# A nanobody against a ThiS family protein

A glutamate on a loop of the target sits between acidic neighbors on one side and a nonpolar surface leading to a glycine-rich tail on the other. The target is a ThiS family protein from an unclassified Candidatus Bathyarchaeota, and the binder is a nanobody. All structures and binding effects here are computed rather than measured, and may be mistaken.

Target sequence: MTAYVKVLLHAAFREIAGEREILEEVGSGSTLKDILGRLGKRYGKDFNEIIDSETGEISSEVLVMVNGKSVRRTDIELRDKDTLMITVPVGGG

Starting nanobody: EVQLVESGGGLVQAGGSLRLSCVASGIPSIGLYMAWYRQPPGNERDWVATIFGSATEYADSVKGRFTVSRDNAKNTLYLQMNSLEPEDTATYYCWDRRRRIWGQGTLVTVSS

The two are predicted to dock like this:
């Protein structure tokens, strides 16, 4: 009956949330934006910055992948058993 | 025009401390992802520390001695450097990932 998306948190997001993996319930028409908004309410301001407020897209400071593919648009529909990964782009070098 | 300006460098004896500042202008706020790099004379630019929101990460060579911090109200990034060694001699640069801009650098010279 209930659909879920697995959310994998890495790097700073794992540290801030205190969790590596969470399950998020999704319904018909649930989008990446909806899930990110929910995470922002739950975990606070650093999660609210994943979406660039000027562009409405994923900030260039954050890496978000859906089923292993990086995404920039937030209007992507999420479905049962999708995997969402949120991390920080690799620095160094 | 968007600019990052580092300051606080200078000549210091080994074992000493310095605090570097990086002040941003021409933008309402510094990015979520800010970093310090350093370039020793005649060498490549090396990563020193990253701050992402409230989370920090450090290169092994500076862990425990350097602390990165931010003051978003002042659009300023800081690098507190303690227990300085001659190997820390370099030009230090701040970097804003969102805007992909570098500061002009501030020179730190650590004498033995």
């Amino acid at each position: 009956m209930t659909a879920y998306v697995k959310v994998l948190l890495h790097a700073a997001f794992r540290e801030i949330a205190g969790e590596r993996e969470i399950l998020e319930e999704v319904g018909s028409g649930s989008t990446l934006k909806d899930i990110l908004g929910r995470l922002g309410k739950r975990y606070g301001k650093d999660f609210n910055e994943i979406i660039d407020s000027e562009t409405g897209e994923i900030s260039s400071e954050v890496l978000v992948m859906v089923n292993g593919k990086s995404v920039r648009r937030t209007d992507i529909e999420l479905r049962d058993k999708d995997t969402l990964m949120i991390t920080v782009p690799v620095g160094g070098g | 025009e968007v600019q990052l300006v580092e300051s606080g460098g200078g000549l210091v004896q080994a074992g000493g401390s310095l605090r570097l500042s990086c002040v941003a202008s021409g933008i309402p706020s510094i990015g979520l992802y800010m970093a310090w790099y350093r370039q020793p004379p005649g060498n490549e630019r090396d990563w020193v520390a990253t701050i992402f929101g409230s989370a920090t990460e450090y290169a092994d060579s500076v862990k425990g001695r350097f602390t990165v911090s931010r003051d978003n109200a002042k659009n300023t990034l800081y690098l507190q450097m303690n227990s300085l060694e001659p190997e820390d001699t370099a030009t230090y640069y701040c970097w804003d990932r969102r805007r992909r801009i570098w500061g002009q650098g501030t020179l730190v010279t650590v004498s033995s």

Numbering is sequential along each chain, not by an antibody scheme. Initially, binder L32 and Y33 in CDR1 form backbone hydrogen bonds with that glutamate, target E61. In CDR2, F52 rests against target A12, F13, E61, V62 and V88, while CDR3 presents R97 and R98 near target S60 and E61. Each design modifies the running best, and all substitutions are in the binder.

## The acidic patch and its edges

With R to Y at position 98 in CDR3, predicted recognition of the target is far poorer. R98 forms a salt bridge with target D52 and leans against E61, whereas the tyrosine variant cannot be placed reliably. Losing a positive charge among these acids is a plausible cause.

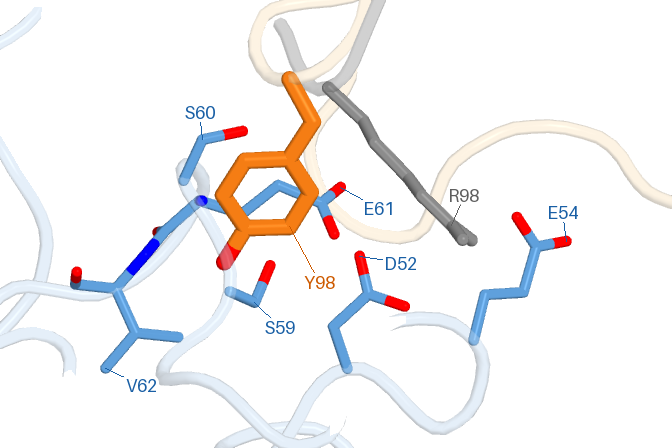
R to Y at position 98, overlaid on the earlier pose near target D52 and E61, with the old side chain gray, the new one orange and target residues blue. In every panel, a dashed line is a polar contact in that particular model; the description keeps to bonds found in a majority of the models.

If the binder takes on G to L at position 31 and R to L at position 98, its engagement will likely be severely impaired. G31 in CDR1 only grazes target E61, and no dependable pose emerges with the leucines. The charge at position 98 is again lost, although the added bulk at 31 may contribute.

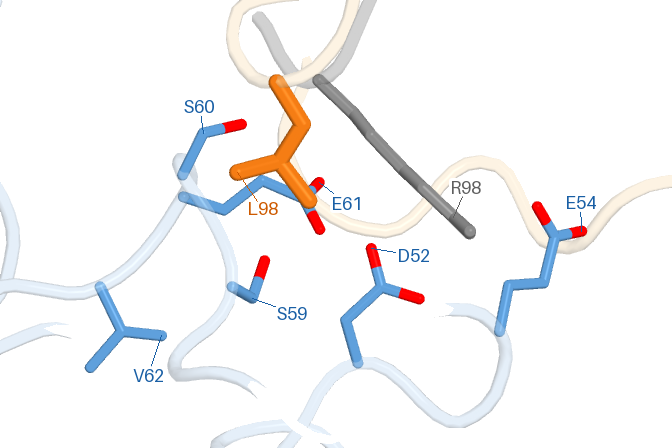
R to L at position 98, overlaid on the earlier pose near target D52, S60 and E61.

With S to R at position 54 in CDR2, the modelled complex seems more tightly bound. S54 hydrogen-bonds to target D46, while the arginine holds no persistent contact, so the contacts do not explain the gain. This design becomes the running best.

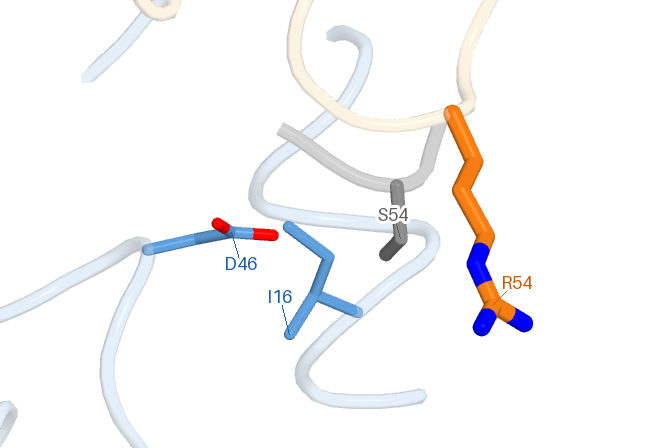
S to R at position 54, beside target I16 and D46.

With L to P at position 32 and R to H at position 97, predicted recognition is much weaker. L32 touches target E49 and bonds through its backbone to E61, and R97 hydrogen-bonds to the backbone of S60. The variant's placement is uncertain. Proline may distort CDR1 and histidine lacks arginine's reach, but their effects cannot be separated.

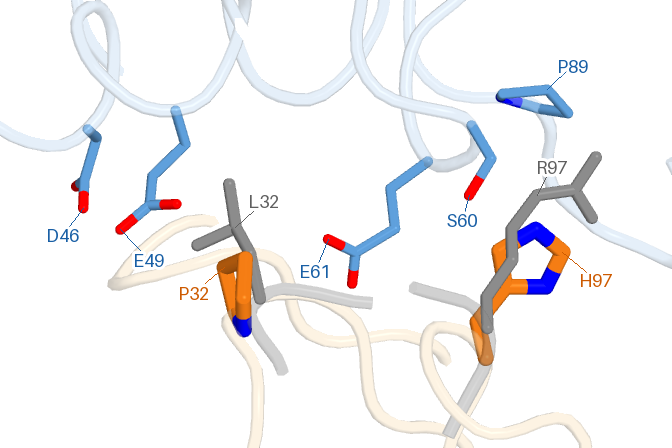
L to P at position 32 and R to H at position 97, with target E49, S60, E61 and P89.

If the binder takes on R to F at position 97 alone, engagement is expected to fall sharply. R97 lies along target S60, E61 and P89, and phenylalanine cannot reproduce its bond to the S60 backbone. That may matter in this setting, though the variant yields no trustworthy pose to inspect.

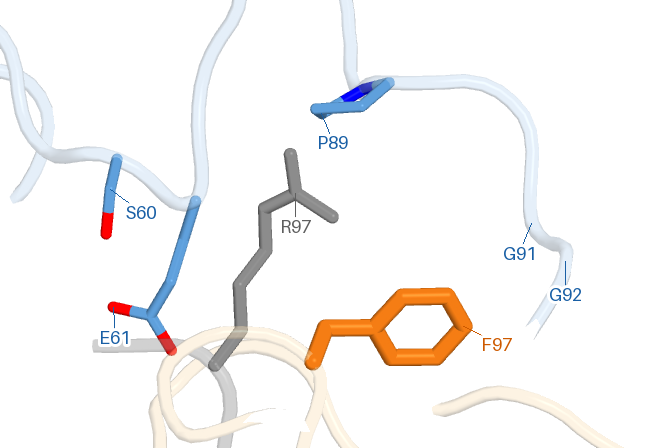
R to F at position 97, near target S60, E61 and P89.

With L to K at position 32, the complex is predicted to be more tightly bound. Lysine keeps the backbone bond to target E61 and forms salt bridges with D46 and E49, which suggests that a polar tip suits this acidic spot better than leucine does. Binder W47 and E57 also gain contact with target V90, though E57 comes near the like-charged E15. The substitution is carried forward.

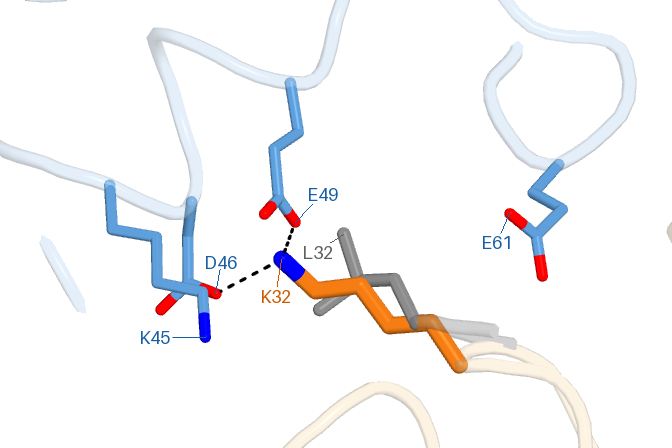
L to K at position 32, with target D46, E49 and E61.

## The tail and the nonpolar surface

In the variant with Y to L at position 33, computed recognition is poorer. Leucine retains the backbone bond to target E61 and contact with V88 and P89, and reaches V90, but loses tyrosine's hydrogen bond to the P89 backbone. Other contacts shift, and binder K32 loses its salt bridge with target D46. These losses may outweigh the new packing.

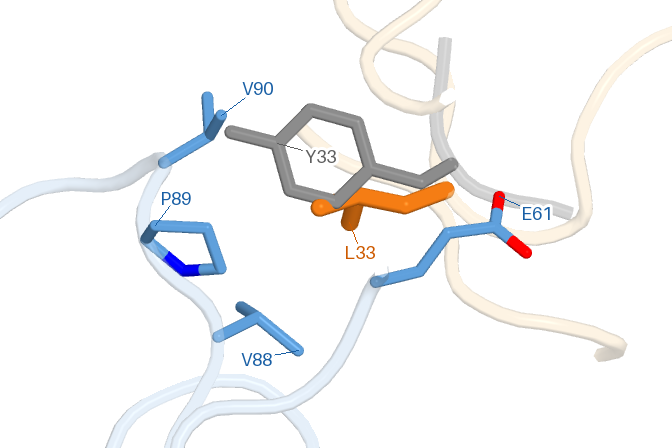
Y to L at position 33, against target E61, V88, P89 and V90.

If R to F at position 97 is made in the binder that now carries K32, engagement will likely be greatly impaired. Arginine's bond to the target S60 backbone is again forfeited, and no reliable pose results.

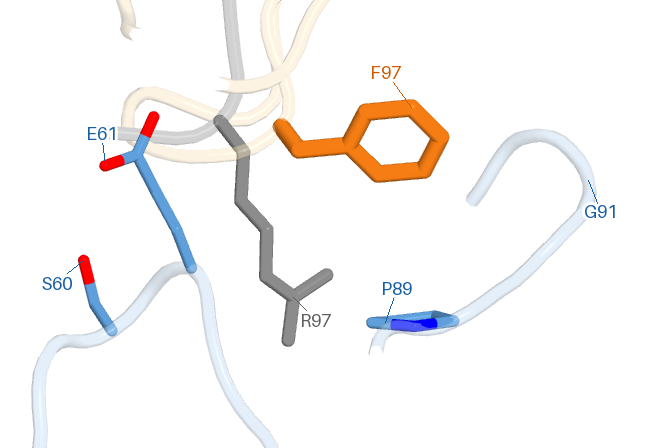
R to F at position 97, beside target S60, E61 and P89.

With Y to L at position 33, R to S at position 54, E to L at position 57 and R to F at position 97, the modelled complex seems tighter. L57 in CDR2 lies against target A11, A12 and E15, removing the like-charge pairing with E15. S54 restores hydrogen bonds to D46, with which R54 has by now formed a salt bridge. L33 stays against E61, V88 and P89, F97 rests on P89, and binder Y37 gains a bond to the target G92 backbone.

All four substitutions are kept. L33 and F97 each fare worse alone, so their effects evidently depend on context. Relief of repulsion at position 57 may help, but no design isolates it.

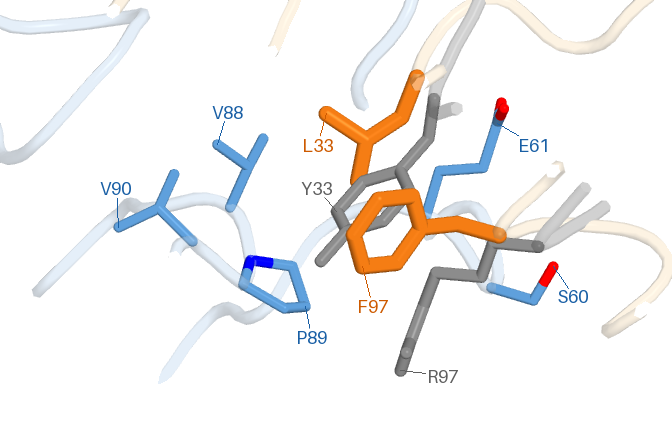
Y to L at position 33 and R to F at position 97, with target S60, E61, V88, P89 and V90.

## The loops around the interface

With I to L at position 30 in CDR1 and R to H at position 99 in CDR3, predicted recognition improves. Neither position touches the target consistently, before or after, so the contacts offer no explanation. Both substitutions enter the running best.

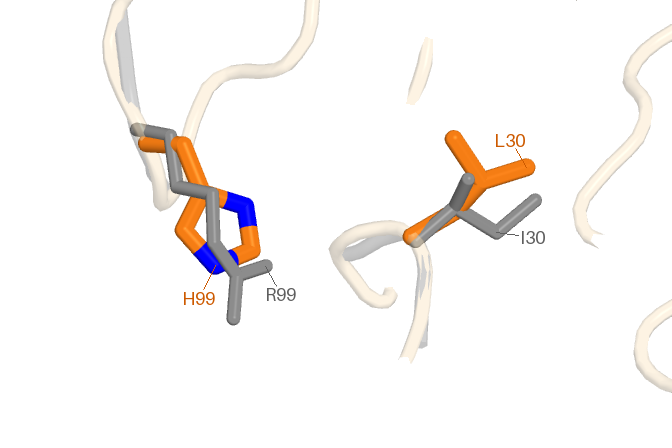
I to L at position 30 and R to H at position 99, with no target residue close enough to draw.

If the binder takes on G to Y at position 53, S to E at position 54, L to R at position 57 and R to K at position 98, engagement will likely be far weaker. No credible pose is found. G53 and S54 adjoin target D46, where tyrosine could crowd and glutamate could repel, while arginine replaces a leucine that covers A11 and A12. Blame cannot be assigned to any one substitution.

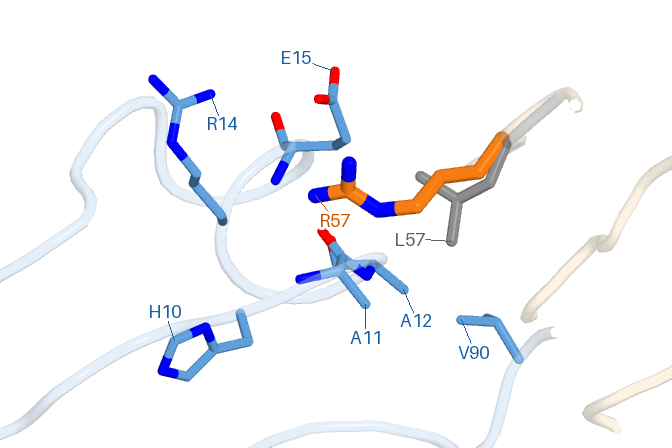
L to R at position 57, overlaid on the earlier pose near target A11, A12 and E15.

With R to K at position 98 alone, the modelled complex seems about as tightly bound. Lysine still touches target E61 but lacks arginine's salt bridges with D52 and E61. Given the tyrosine and leucine results, positive charge may matter more here than any particular pairing. The running best keeps R98.

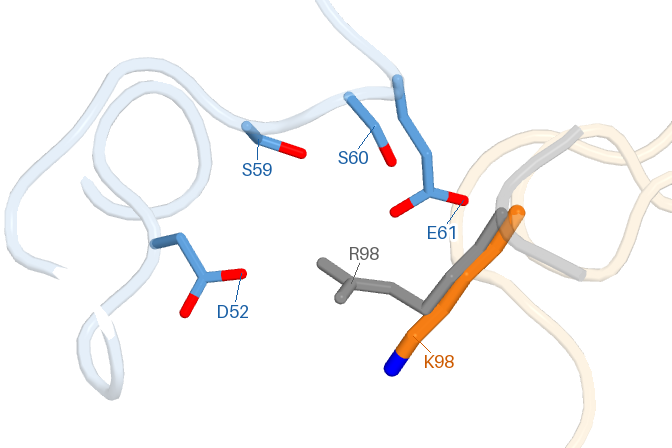
R to K at position 98, near target D52 and E61.

In the variant with K to Y at position 32, predicted recognition is better. Lysine, which at this stage pairs only with target E49, gives way to a ring that lies against D46 and E49 and hydrogen-bonds to D46. The backbone bond to E61 persists. Binder F52 gains contact with D46, while R98 loses its bridge to target D52. Broad packing with a polar tip appears to outweigh the charge, and Y32 is carried forward.

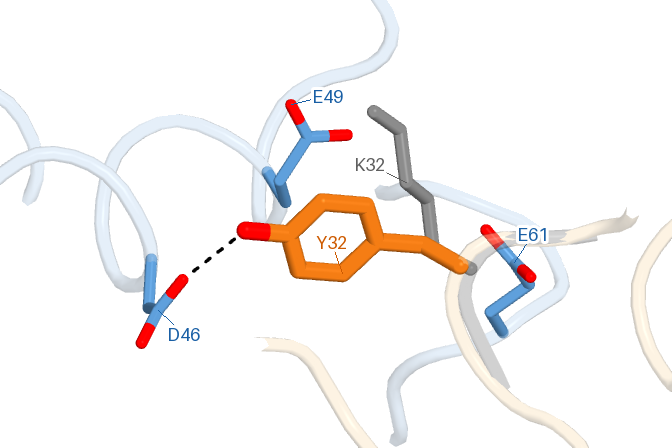
K to Y at position 32, with target D46, E49 and E61.

## Aromatic contacts and the CDR2 flank

If the binder takes on F to Y at position 97, engagement will likely be preserved. Either ring rests on target P89, and the hydroxyl finds no partner on the target. F97 stays.

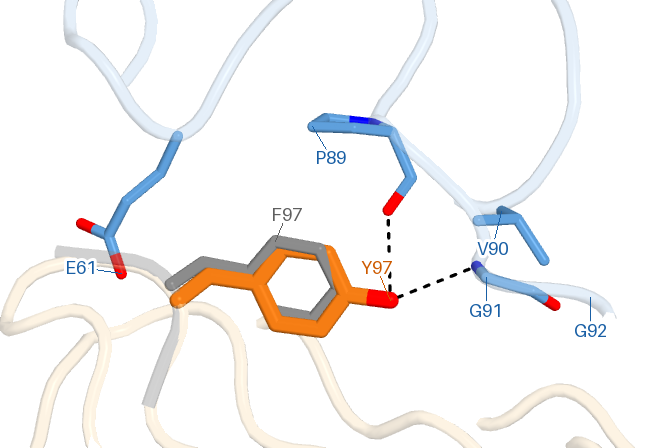
F to Y at position 97, beside target P89 and the tail through G92.

With F to Y at position 52, the modelled complex seems just as tightly bound. Both rings meet target A12, F13, I16, D46, V62 and V88. Tyrosine adds a hydrogen bond to the D46 backbone, but binder Y37 loses its bond to target G92, possibly offsetting it. F52 is retained.

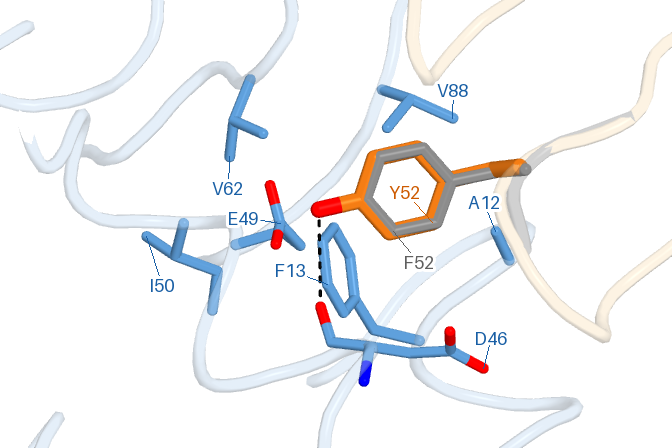
F to Y at position 52, among target A12, F13, D46, V62 and V88.

With S to T at position 54, predicted recognition is essentially intact. Threonine keeps serine's hydrogen bonds to target D46, and its extra packing there brings no evident benefit. S54 remains.

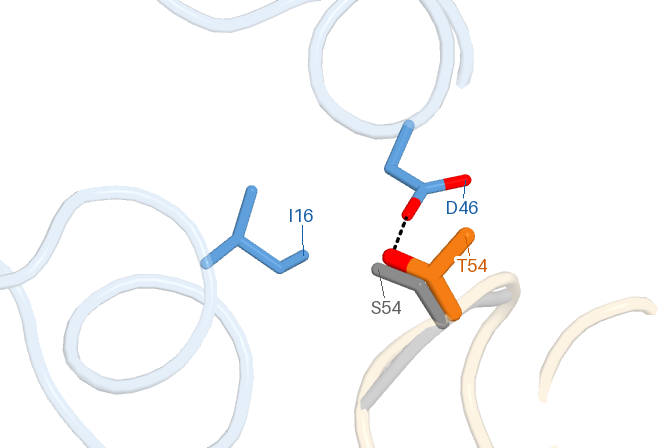
S to T at position 54, next to target I16 and D46.

If the binder takes on Y to I at position 32, S to T at position 54, A to S at position 55 and R to K at position 98, engagement will likely be heavily impaired. I32 loses tyrosine's contacts with target D46, and T54 keeps only its backbone bond there. S55 gains a bond to D46 but leaves I16, and K98 lacks arginine's current salt bridges with E49 and E61. Since T54 and K98 are each tolerated alone, suspicion falls on positions 32 and 55, or on the combination.

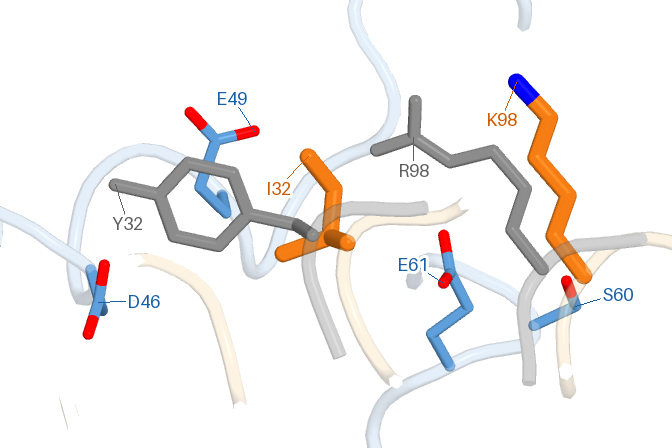
Y to I at position 32 and R to K at position 98, with target D46, E49 and E61.

With L to S at position 57, the modelled complex seems more loosely bound. Leucine covers target A11 and A12, whereas the short, polar serine makes no lasting contact. This suggests that nonpolar packing here is useful, and L57 stays.

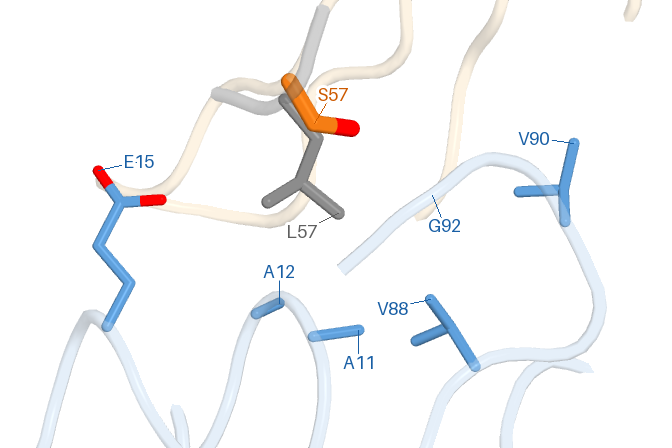
L to S at position 57, near target A11, A12 and E15.

## The whole interface

The best design overall is the one that introduces Y32. It carries L30, Y32, L33, L57, F97 and H99, has a confidently modelled interface, and is predicted to bind far better than the starting nanobody.

Final sequence: EVQLVESGGGLVQAGGSLRLSCVASGIPSLGYLMAWYRQPPGNERDWVATIFGSATLYADSVKGRFTVSRDNAKNTLYLQMNSLEPEDTATYYCWDFRHRIWGQGTLVTVSS

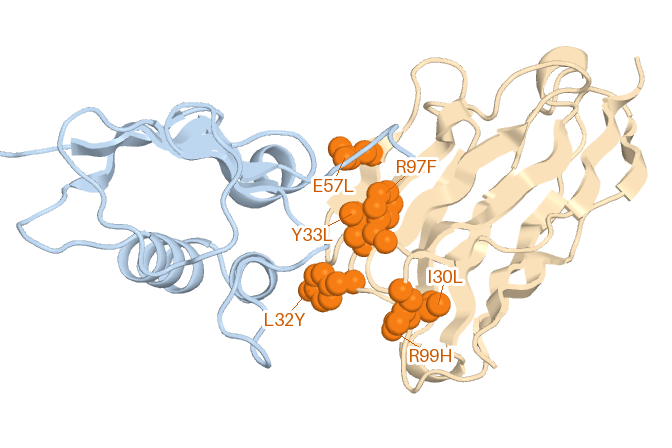
The final complex, with the target pale blue, the binder pale orange and side chains that differ from the start as orange spheres.

At the acidic patch, the predictions favor backbone bonds from binder positions 32 and 33 to target E61, a tyrosine at 32 against D46 and E49, and a positive side chain at 98. A small hydroxyl residue at 54 suits D46, although arginine is also accommodated.

On the nonpolar surface, they favor an aromatic ring at binder position 52 among target A12, F13, I16, V62 and V88, with A55 and L57 covering the area around A12. Binder L33 and a ring at 97 meet target P89, while framework residues Y37, W47 and T50 hold the tail from V90 to G92.

The predictions argue against removing the charge at 98 or putting a small polar residue at 57. They also caution against introducing L33 or F97 singly, since these are favored only as part of a wider set of substitutions.